The target is a HutD family protein from Acetobacteraceae.

Target sequence: MHLHHADLTISPWRNGAGRKADVVGGPGWLITFAWVDRDAEFSNFAGQDRTITLIEGEGFTLDFEDQPPLVLDTPLQPRWFDGAWPARCRLHGSPSMVLNAISDRAQWRHTVERRIPGPDDTGFAILLEAAGPDYRRLDAVSLPAPVNVPCIVIRFDPRA

Starting minibinder sequence: MSEKAIKLIFKFLLKYLKKLKYEDFEELVRVIYAGALIEFKDAPNEEEIKKFVDKYVDGYLKFRKKIEDLQ

Modelled complex:
């Protein structure tokens, strides 16, 4: 699998406060890009693990009802939260783009890491920079792939 | 994974071409091989491959329905 970032279909959120682009999904898991354009509430879904990574923009804070807030302002640092938590998003400035990994906690354990993929890696990678003429920044690939650049590497491992 | 097993995965997936939305079928084509690498540690037989494909498609559709309003 190799998908160019520019070829992804972008659609608005129902509340109009953001946009999303599905990258790839399977049984009980999904990878998306999301753009938060205005302050808004995030969707919440019981039994889901979510990990978000700030890709572009000044970031935002997620305010939860019964949990400490999540401050997302460090570029390329993955941050986990429980998908069931009701969350209000407050932008720190201009619109922000994130990479989102979501999975069913009963079926999967996911990992999200900033690193260069190895030749034996499995899962998915989002390129943080171009890798020769064929692989562009923010392209999505299944691993293994001939990319020797920093990526966000995402794995979905079965819980048994 | 053997070339024969890969061909069988896509043979069984093709039976869904007329039953699914184009976008769902296209995504399943992109991801199902990665799912098979997770599922099978040893060489699977044809019946195991068919069961895997049917389960994979069903699980995919159920999850997409569950999270259709994600934002």
């Amino acid at each position: 699998m190799h998908l160019h970032h520019a070829d992804l279909t972008i659609s608005p959120w129902r509340n109009g406060a953001g946009r999303k682009a599905d990258v790839v999904g399977g049984p009980g898991w999904l990878i998306t890009f999301a753009w938060v354009d205005r302050d808004a509430e995030f969707s919440n879904f019981a039994g889901q693990d979510r990990t978000i990574t700030l890709i572009e923009g000044e970031g935002f804070t997620l305010d939860f009802e019964d949990q400490p807030p999540l401050v997302l302002d460090t570029p390329l640092q993955p941050r986990w939260f429980d998908g069931a938590w009701p969350a209000r998003c407050r932008l720190h400035g201009s619109p922000s783009m994130v990479l989102n990994a979501i999975s069913d906690r009963a079926q999967w354990r996911h990992t999200v890491e900033r690193r260069i993929p190895g030749p034996d890696d499995t899962g998915f990678a989002i390129l943080l920079e171009a890798a020769g003429p064929d692989y562009r920044r923010l392209d999505a690939v299944s691993l293994p792939a001939p990319v020797n650049v920093p990526c966000i590497v995402i794995r979905f491992d079965p819980r048994a | 994974m053997s070339e024969k097993a890969i061909k069988l995965i896509f043979k069984f997936l093709l039976k869904y071409l007329k039953k699914l939305k184009y976008e769902d079928f296209e995504e399943l084509v992109r991801v199902i091989y990665a799912g098979a690498l997770i599922e099978f540690k040893d060489a699977p037989n044809e019946e195991e491959i068919k069961k895997f494909v049917d389960k994979y498609v069903d699980g995919y559709l159920k999850f997409r329905k569950k999270i259709e309003d994600l934002q």

Every structure here is a computed model of target and binder, and every binding outcome is a prediction rather than a measurement.

## Design 1

In predicted binding, is the binder with p.Glu27Phe, p.Gly35Tyr and p.Gln71Asn an improvement or a regression over the starting incumbent?

Result: A regression. Phe27 lies against target Asp22, Val23 and Val24, but gives up glutamate's hydrogen bond to the target Gly25 backbone. Tyr35 reaches target Trp29 and Trp108, and Asn71 adds hydrogen bonds to target Glu41 and Arg50, while binder Ile38 leaves target Pro158. These mixed changes do not explain the decline.

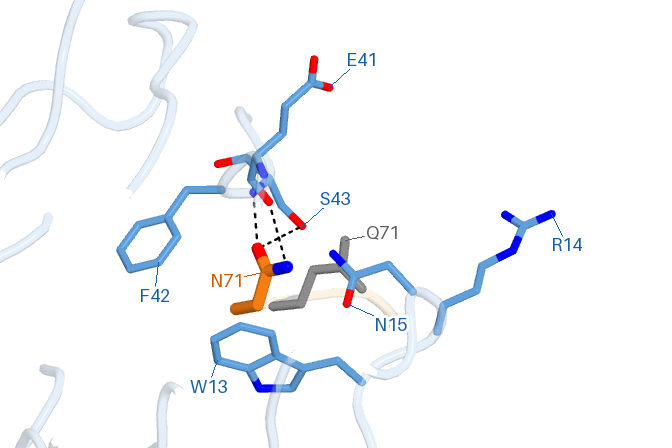
The p.Gln71Asn edit near target Trp13, Glu41, Phe42 and Ser43, with the old side chain gray, the new one orange and target residues blue. Here and below, any dashes link polar atoms that lie close in one sampled model; some don't hold up in repeat predictions, and the text doesn't count them.

## Design 2

Is predicted binding preserved with p.Glu27Phe, p.Arg30Asn and p.Phe63Tyr?

Result: No, it is reduced. Phe27 again forfeits the hydrogen bond to target Gly25, and Asn30 touches target Leu3 where arginine touched Met1. Tyr63 stays against target Gly28 and Trp29 but loses Gln48. Any of these losses could contribute, and the starting binder remains the incumbent.

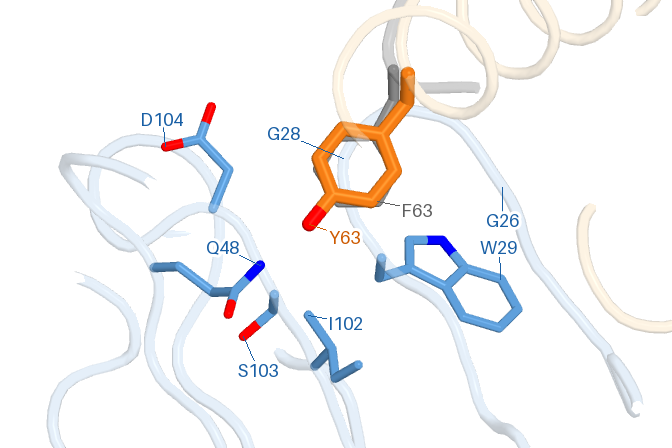
The p.Phe63Tyr edit beside target Gly28, Trp29 and Gln48.

## Design 3

If the binder takes p.Glu27Phe, p.Val31Ala and p.Gln71Asn, does predicted binding go down?

Result: No, it goes up, and all three edits pass into the new incumbent. Phe27 covers the target strand from Asp22 to Gly25, while Ala31 only grazes target Val24, where valine rested. Asn71, shorter than glutamine, keeps target Trp13 and Ser43, adds Phe42, and hydrogen-bonds to Arg50 and the Glu41 backbone. Binder Arg30 gains a hydrogen bond to the target Val23 backbone.

Design 1 also has Phe27 and Asn71, so the difference lies in shrinking residue 31, keeping Gly35, or both. Alanine may give the binder's second helix room to settle.

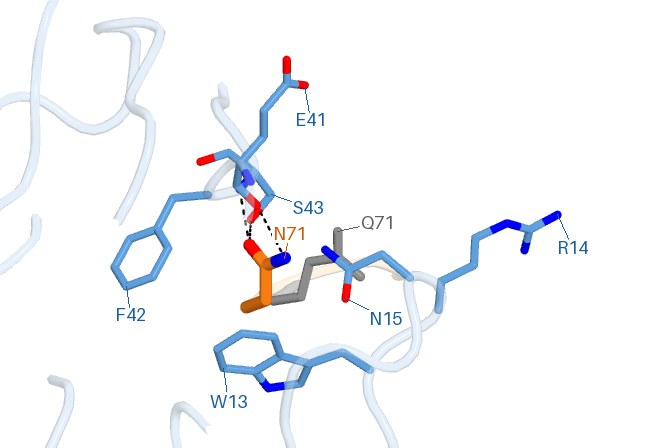
The p.Gln71Asn edit among target Trp13, Glu41, Phe42 and Ser43.

## Design 4

Would swapping the incumbent for the p.Asp24Pro, p.Phe63Tyr and p.Glu68Ala variant improve predicted binding?

Result: No, it is a lateral change, and the incumbent stays. Pro24 brings a binder loop onto target Leu3, Tyr63 adds a hydrogen bond to target Gln48, and Ala68 brushes target Lys20. Binder Glu23, however, approaches target Asp22, and repulsion between these acids may offset the gains.

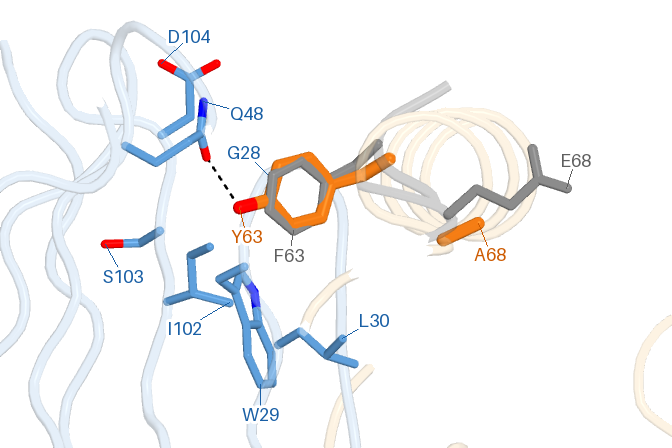
The p.Phe63Tyr and p.Glu68Ala edits, with target Gly28, Trp29 and Gln48.

## Design 5

Are p.Arg30His, p.Phe63Leu and p.Ile67Leu together an improvement or a regression in modelled binding?

Result: A large regression. In the incumbent, Arg30 meets target Met1, Leu3 and Val23. On the third helix, Phe63 covers target Gly28, Trp29 and Gln48, and Ile67 fits against target Leu30, Phe45 and Ile102. Leucine keeps the hydrophobicity but changes the shape, which may matter here. The variant cannot be placed reliably, so its contacts are unknown.

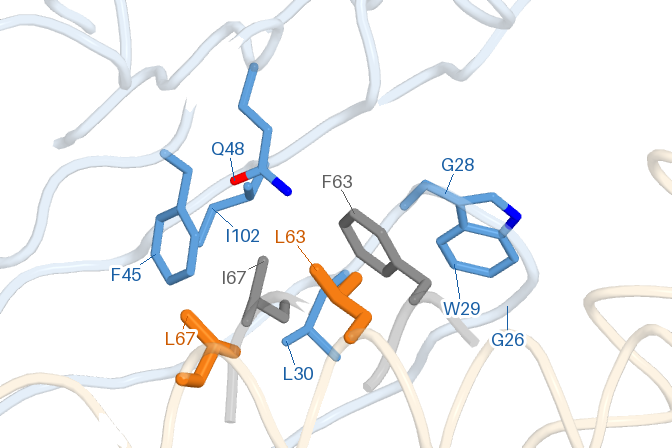
The p.Phe63Leu and p.Ile67Leu edits, with target Trp29, Leu30, Phe45 and Ile102.

## Design 6

Does modelled binding hold up under p.Arg30Gly, p.Gly59Ser and p.Asn71Phe?

Result: No, it is greatly reduced, and no dependable complex emerges. Gly30 removes arginine's side chain and may loosen the helix. Ser59 adds bulk where glycine skims target Pro27 and Gly28. Phe71 cannot supply asparagine's side-chain hydrogen bonds to target Glu41 and Ser43. Each is a plausible cause.

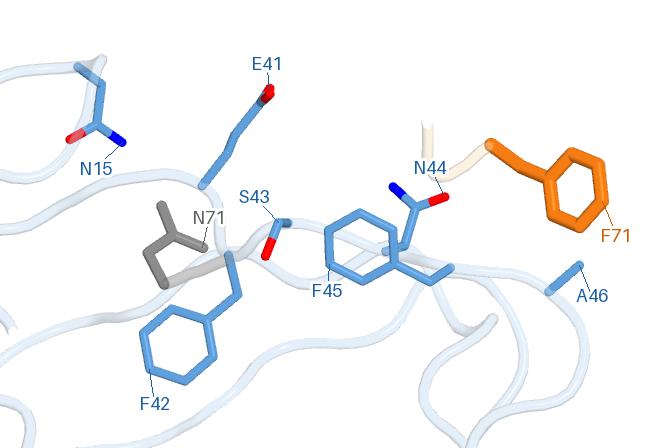
The p.Asn71Phe edit, laid onto the earlier design's pose, near target Glu41, Phe42 and Ser43.

## Design 7

With p.Ile38Leu, p.Leu70Tyr and p.Asn71Arg introduced, does computed binding fall?

Result: Yes, it drops sharply. Leu38 keeps target Trp29 but loses Trp108, and Tyr70 keeps target Phe45 but loses Ile102. Arg71 retains only contact with target Trp13 and a backbone hydrogen bond to target Ser43. The larger residues in the binder's tail seem to fit less closely, though the edit at 38 may share the blame.

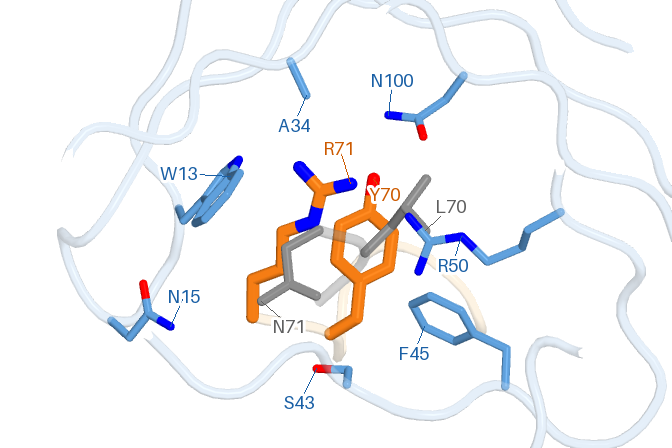
The p.Asn71Arg and p.Leu70Tyr edits near target Trp13, Ser43 and Phe45, with the old binder laid onto the new pose.

## Design 8

Would adopting p.Arg30Trp, p.Tyr56Phe and p.Ile67Leu improve on the incumbent's predicted binding?

Result: No, it is a major setback, with no trustworthy placement to inspect. Phe56 lacks the hydroxyl that bonds to the target Gly25 backbone, and Trp30 replaces a flexible side chain with a bulky ring system. Leu67 recurs from Design 5, which suggests that isoleucine's branching matters, but both designs also alter binder Arg30.

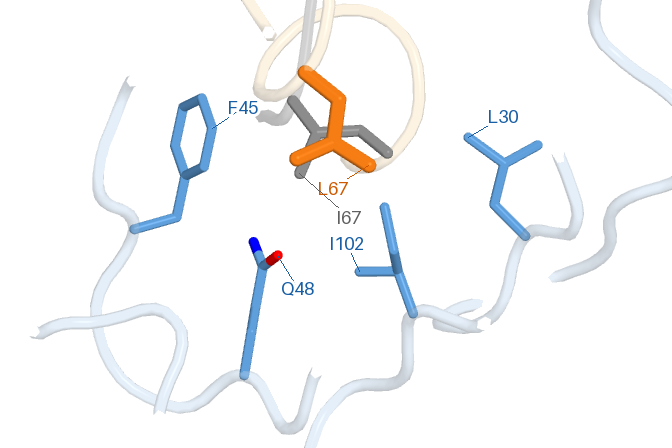
The p.Ile67Leu edit beside target Leu30, Phe45 and Ile102.

## Design 9

In computed binding, is the p.Phe27Lys, p.Gly59Trp and p.Ile67Gln variant an improvement or a regression?

Result: A severe regression. Lys27 has no lasting hold on the strand that phenylalanine covers, and Gln67 leaves the hydrophobic patch around target Phe45. Trp59 presses on target Gly25 through Pro27. The binder shifts, and its Arg30 and Tyr56 lose their hydrogen bonds to the target backbone. Polar replacements for hydrophobic anchors and crowding at 59 may both contribute.

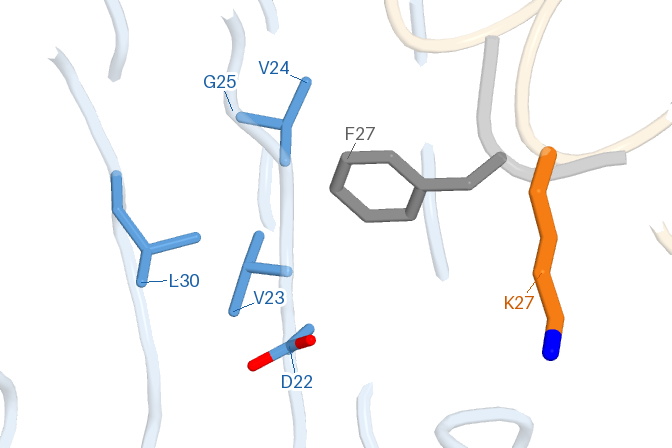
The p.Phe27Lys edit along target Asp22, Val23, Val24 and Gly25.

## Design 10

Is expected binding preserved in the p.Asp24Pro, p.Gly35Tyr and p.Phe63Tyr variant?

Result: Preserved and improved, so this replaces Design 3 as the incumbent. Where glycine makes no lasting contact, Tyr35 nestles against target Trp29, Trp108 and Phe124 and hydrogen-bonds to the target Phe156 backbone. Pro24 again meets target Leu3, and Tyr63 bonds to target Gln48.

The neutral Design 4 shares those last two edits, which points to Tyr35, although the designs also differ at 68. A ring tipped with a hydroxyl suits an aromatic pocket with backbone within reach. Yet Tyr35 also appears in the unsuccessful Design 1, so its value may depend on neighbours such as binder Ala31.

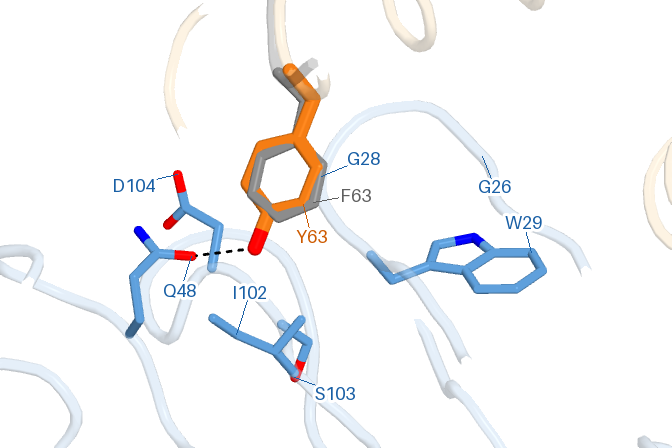
The p.Phe63Tyr edit near target Gly28, Trp29 and Gln48.

## Design 11

If p.Leu13Ala, p.Glu23Gly and p.Arg30Asn go in, does predicted binding go down?

Result: No, it holds steady, and the edits are not kept. Binder position 13 stays off the interface, and Gly23 removes the negative charge near target Asp22. Asn30 keeps the contact with target Met1 and adds a hydrogen bond to target Ser142. These apparent gains bring no clear net benefit.

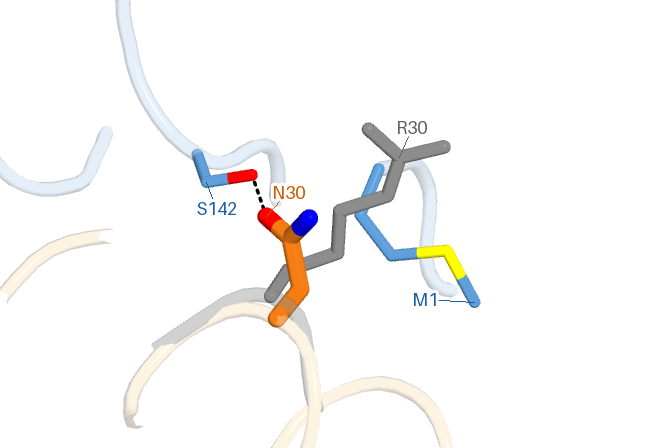
The p.Arg30Asn edit with target Met1 and Ser142.

## Design 12

Would trading the incumbent for the p.Lys19His, p.Arg30Asn and p.Glu68Ala variant improve modelled binding?

Result: No, it is a sideways move, and the incumbent stands. Binder position 19 has no persistent contact either way, and Asn30 still touches target Met1. Ala68 preserves the hydrogen bond to target Lys20, which uses the binder's backbone and so should not require glutamate.

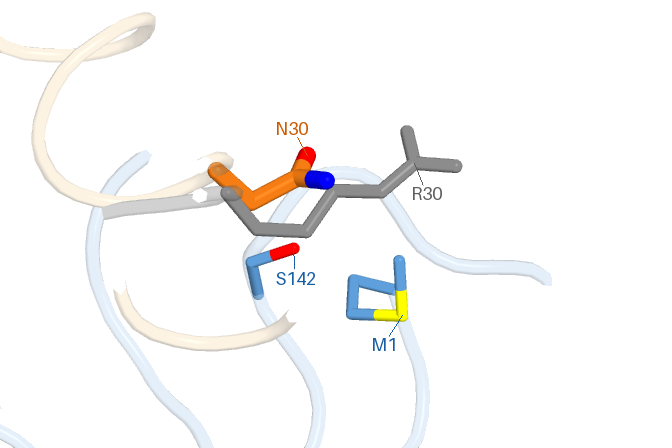
Target Met1 and Ser142 beside the p.Arg30Asn edit.

## Design 13

For predicted binding, do p.Phe27Val, p.Tyr56Leu and p.Asn71Glu amount to an improvement or a regression?

Result: A large regression. The incumbent's Phe27 sits among target His2, Leu3, Val23, Val24, Phe124 and Ala140 through Ser142, whereas the smaller Val27 rests only on target Asp22 and Val24. Leu56 loses tyrosine's hydrogen bond to target Gly25, and Glu71 loses target Glu41 and Phe42. New hydrogen bonds, including Val27's to target Gly25 and Glu71's to target Asn15, apparently cannot compensate.

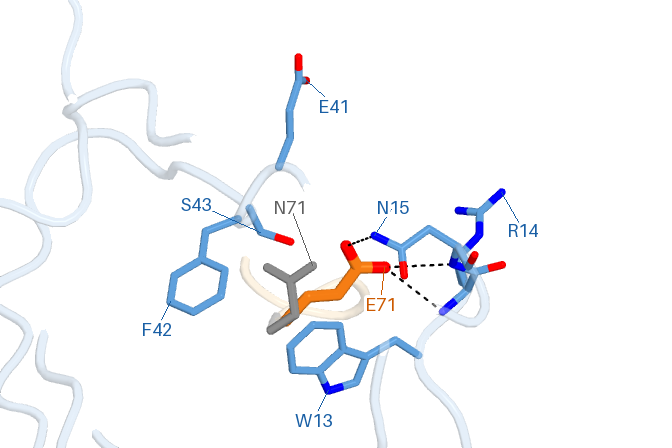
The p.Asn71Glu edit near target Trp13, Asn15, Glu41 and Ser43.

## Design 14

Is computed binding maintained with p.Glu23Gly, p.Tyr35Ala and p.Tyr63Leu?

Result: No, it is reduced. Ala35 vacates the aromatic pocket, and Leu63 loses the hydrogen bond to target Gln48, although it reaches target Phe45. Gly23 makes a backbone hydrogen bond to target Thr9. Since Design 11 tolerates that glycine, losing one or both tyrosines is the likelier cause.

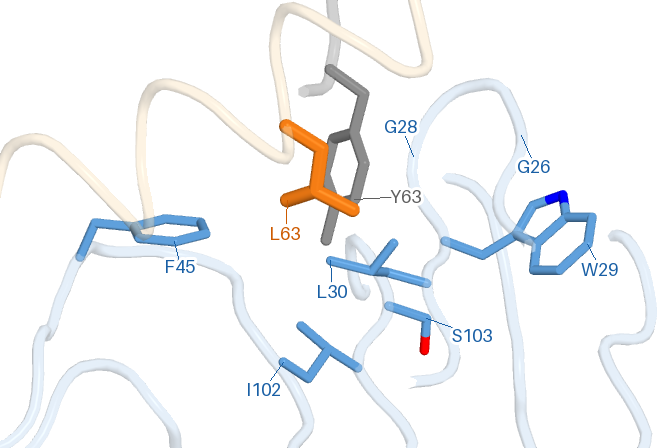
The p.Tyr63Leu edit beside target Gly28, Trp29 and Phe45.

## Design 15

Does introducing p.Phe27Pro, p.Arg30Gln and p.Tyr60Ser lower expected binding?

Result: Yes, it falls steeply. Pro27 touches only target Met1 and Val24 in place of phenylalanine's broad pocket, and may disturb the helix. Gln30 merely grazes target Met1 and Ser142, and Ser60 keeps target Gly26 but loses Gly25. Removing the aromatic rings probably costs too much close packing.

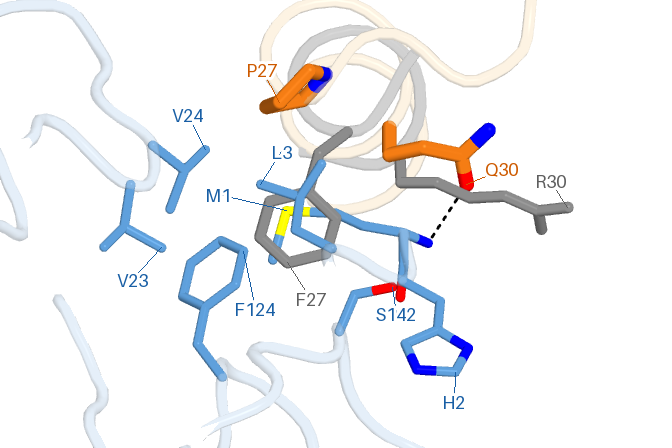
The p.Phe27Pro and p.Arg30Gln edits near target Met1, Val24, Phe124 and Ser142.

## Design 16

Would replacing the incumbent with the p.Glu26Lys, p.Tyr60Lys and p.Leu70Phe variant improve predicted binding?

Result: No, it is a large setback, and the binder's position becomes uncertain. Lys26 reverses a charge beside target Met1, Lys60 removes the ring lying over target Gly25 and Gly26, and Phe70 may be too bulky for leucine's place against target Phe45 and Ile102. Their effects cannot be separated.

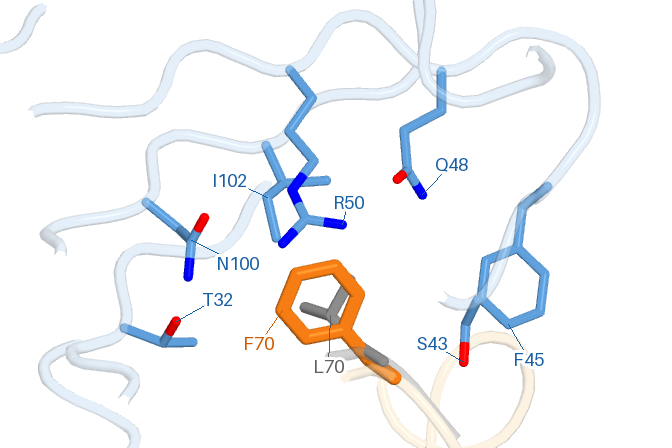
The p.Leu70Phe edit with target Phe45, Arg50 and Ile102.

## What does this target want from a binder?

The best overall is Design 10, predicted to bind far better than the start. It carries p.Asp24Pro, p.Glu27Phe, p.Val31Ala, p.Gly35Tyr, p.Phe63Tyr and p.Gln71Asn.

Final sequence: MSEKAIKLIFKFLLKYLKKLKYEPFEFLVRAIYAYALIEFKDAPNEEEIKKFVDKYVDGYLKYRKKIEDLN

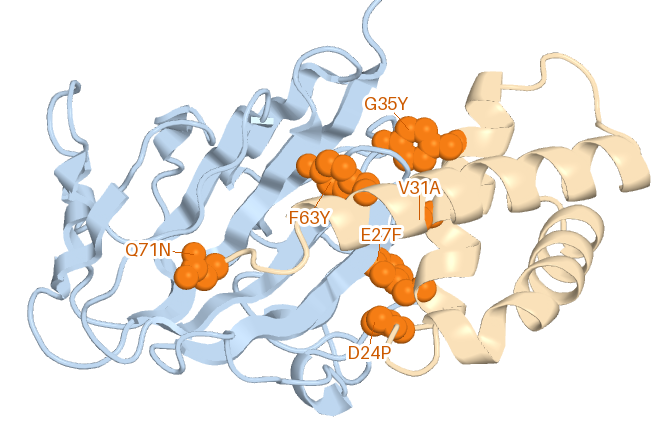
The whole final complex, with the target pale blue, the binder pale orange and side chains that differ from the start as orange spheres.

On the binder's second helix, the predictions favor phenylalanine at 27 between target Leu3, Val24 and Phe124, a small residue at 31, and tyrosine at 35 against target Trp29 and Trp108. On the third helix, they favor tyrosines at 56 and 60 over target Gly25 and Gly26, where the absence of side chains lets rings approach the backbone, and an aromatic residue at 63 beside target Trp29 and Gln48. Toward the binder's end, they favor Ile67 and Leu70 on the hydrophobic patch around target Phe45, and the short, polar Asn71 bonding to target Glu41 and Ser43.

Binder positions 13, 19, 23 and 68 appear tolerant, and 30 accepts asparagine. The predictions disfavor designs that strip the interface of its aromatic rings, enlarge Gly59 or Leu70, replace Ile67, or put a bulky or charged residue at 71. Because the edits come in groups, each of these preferences remains an inference.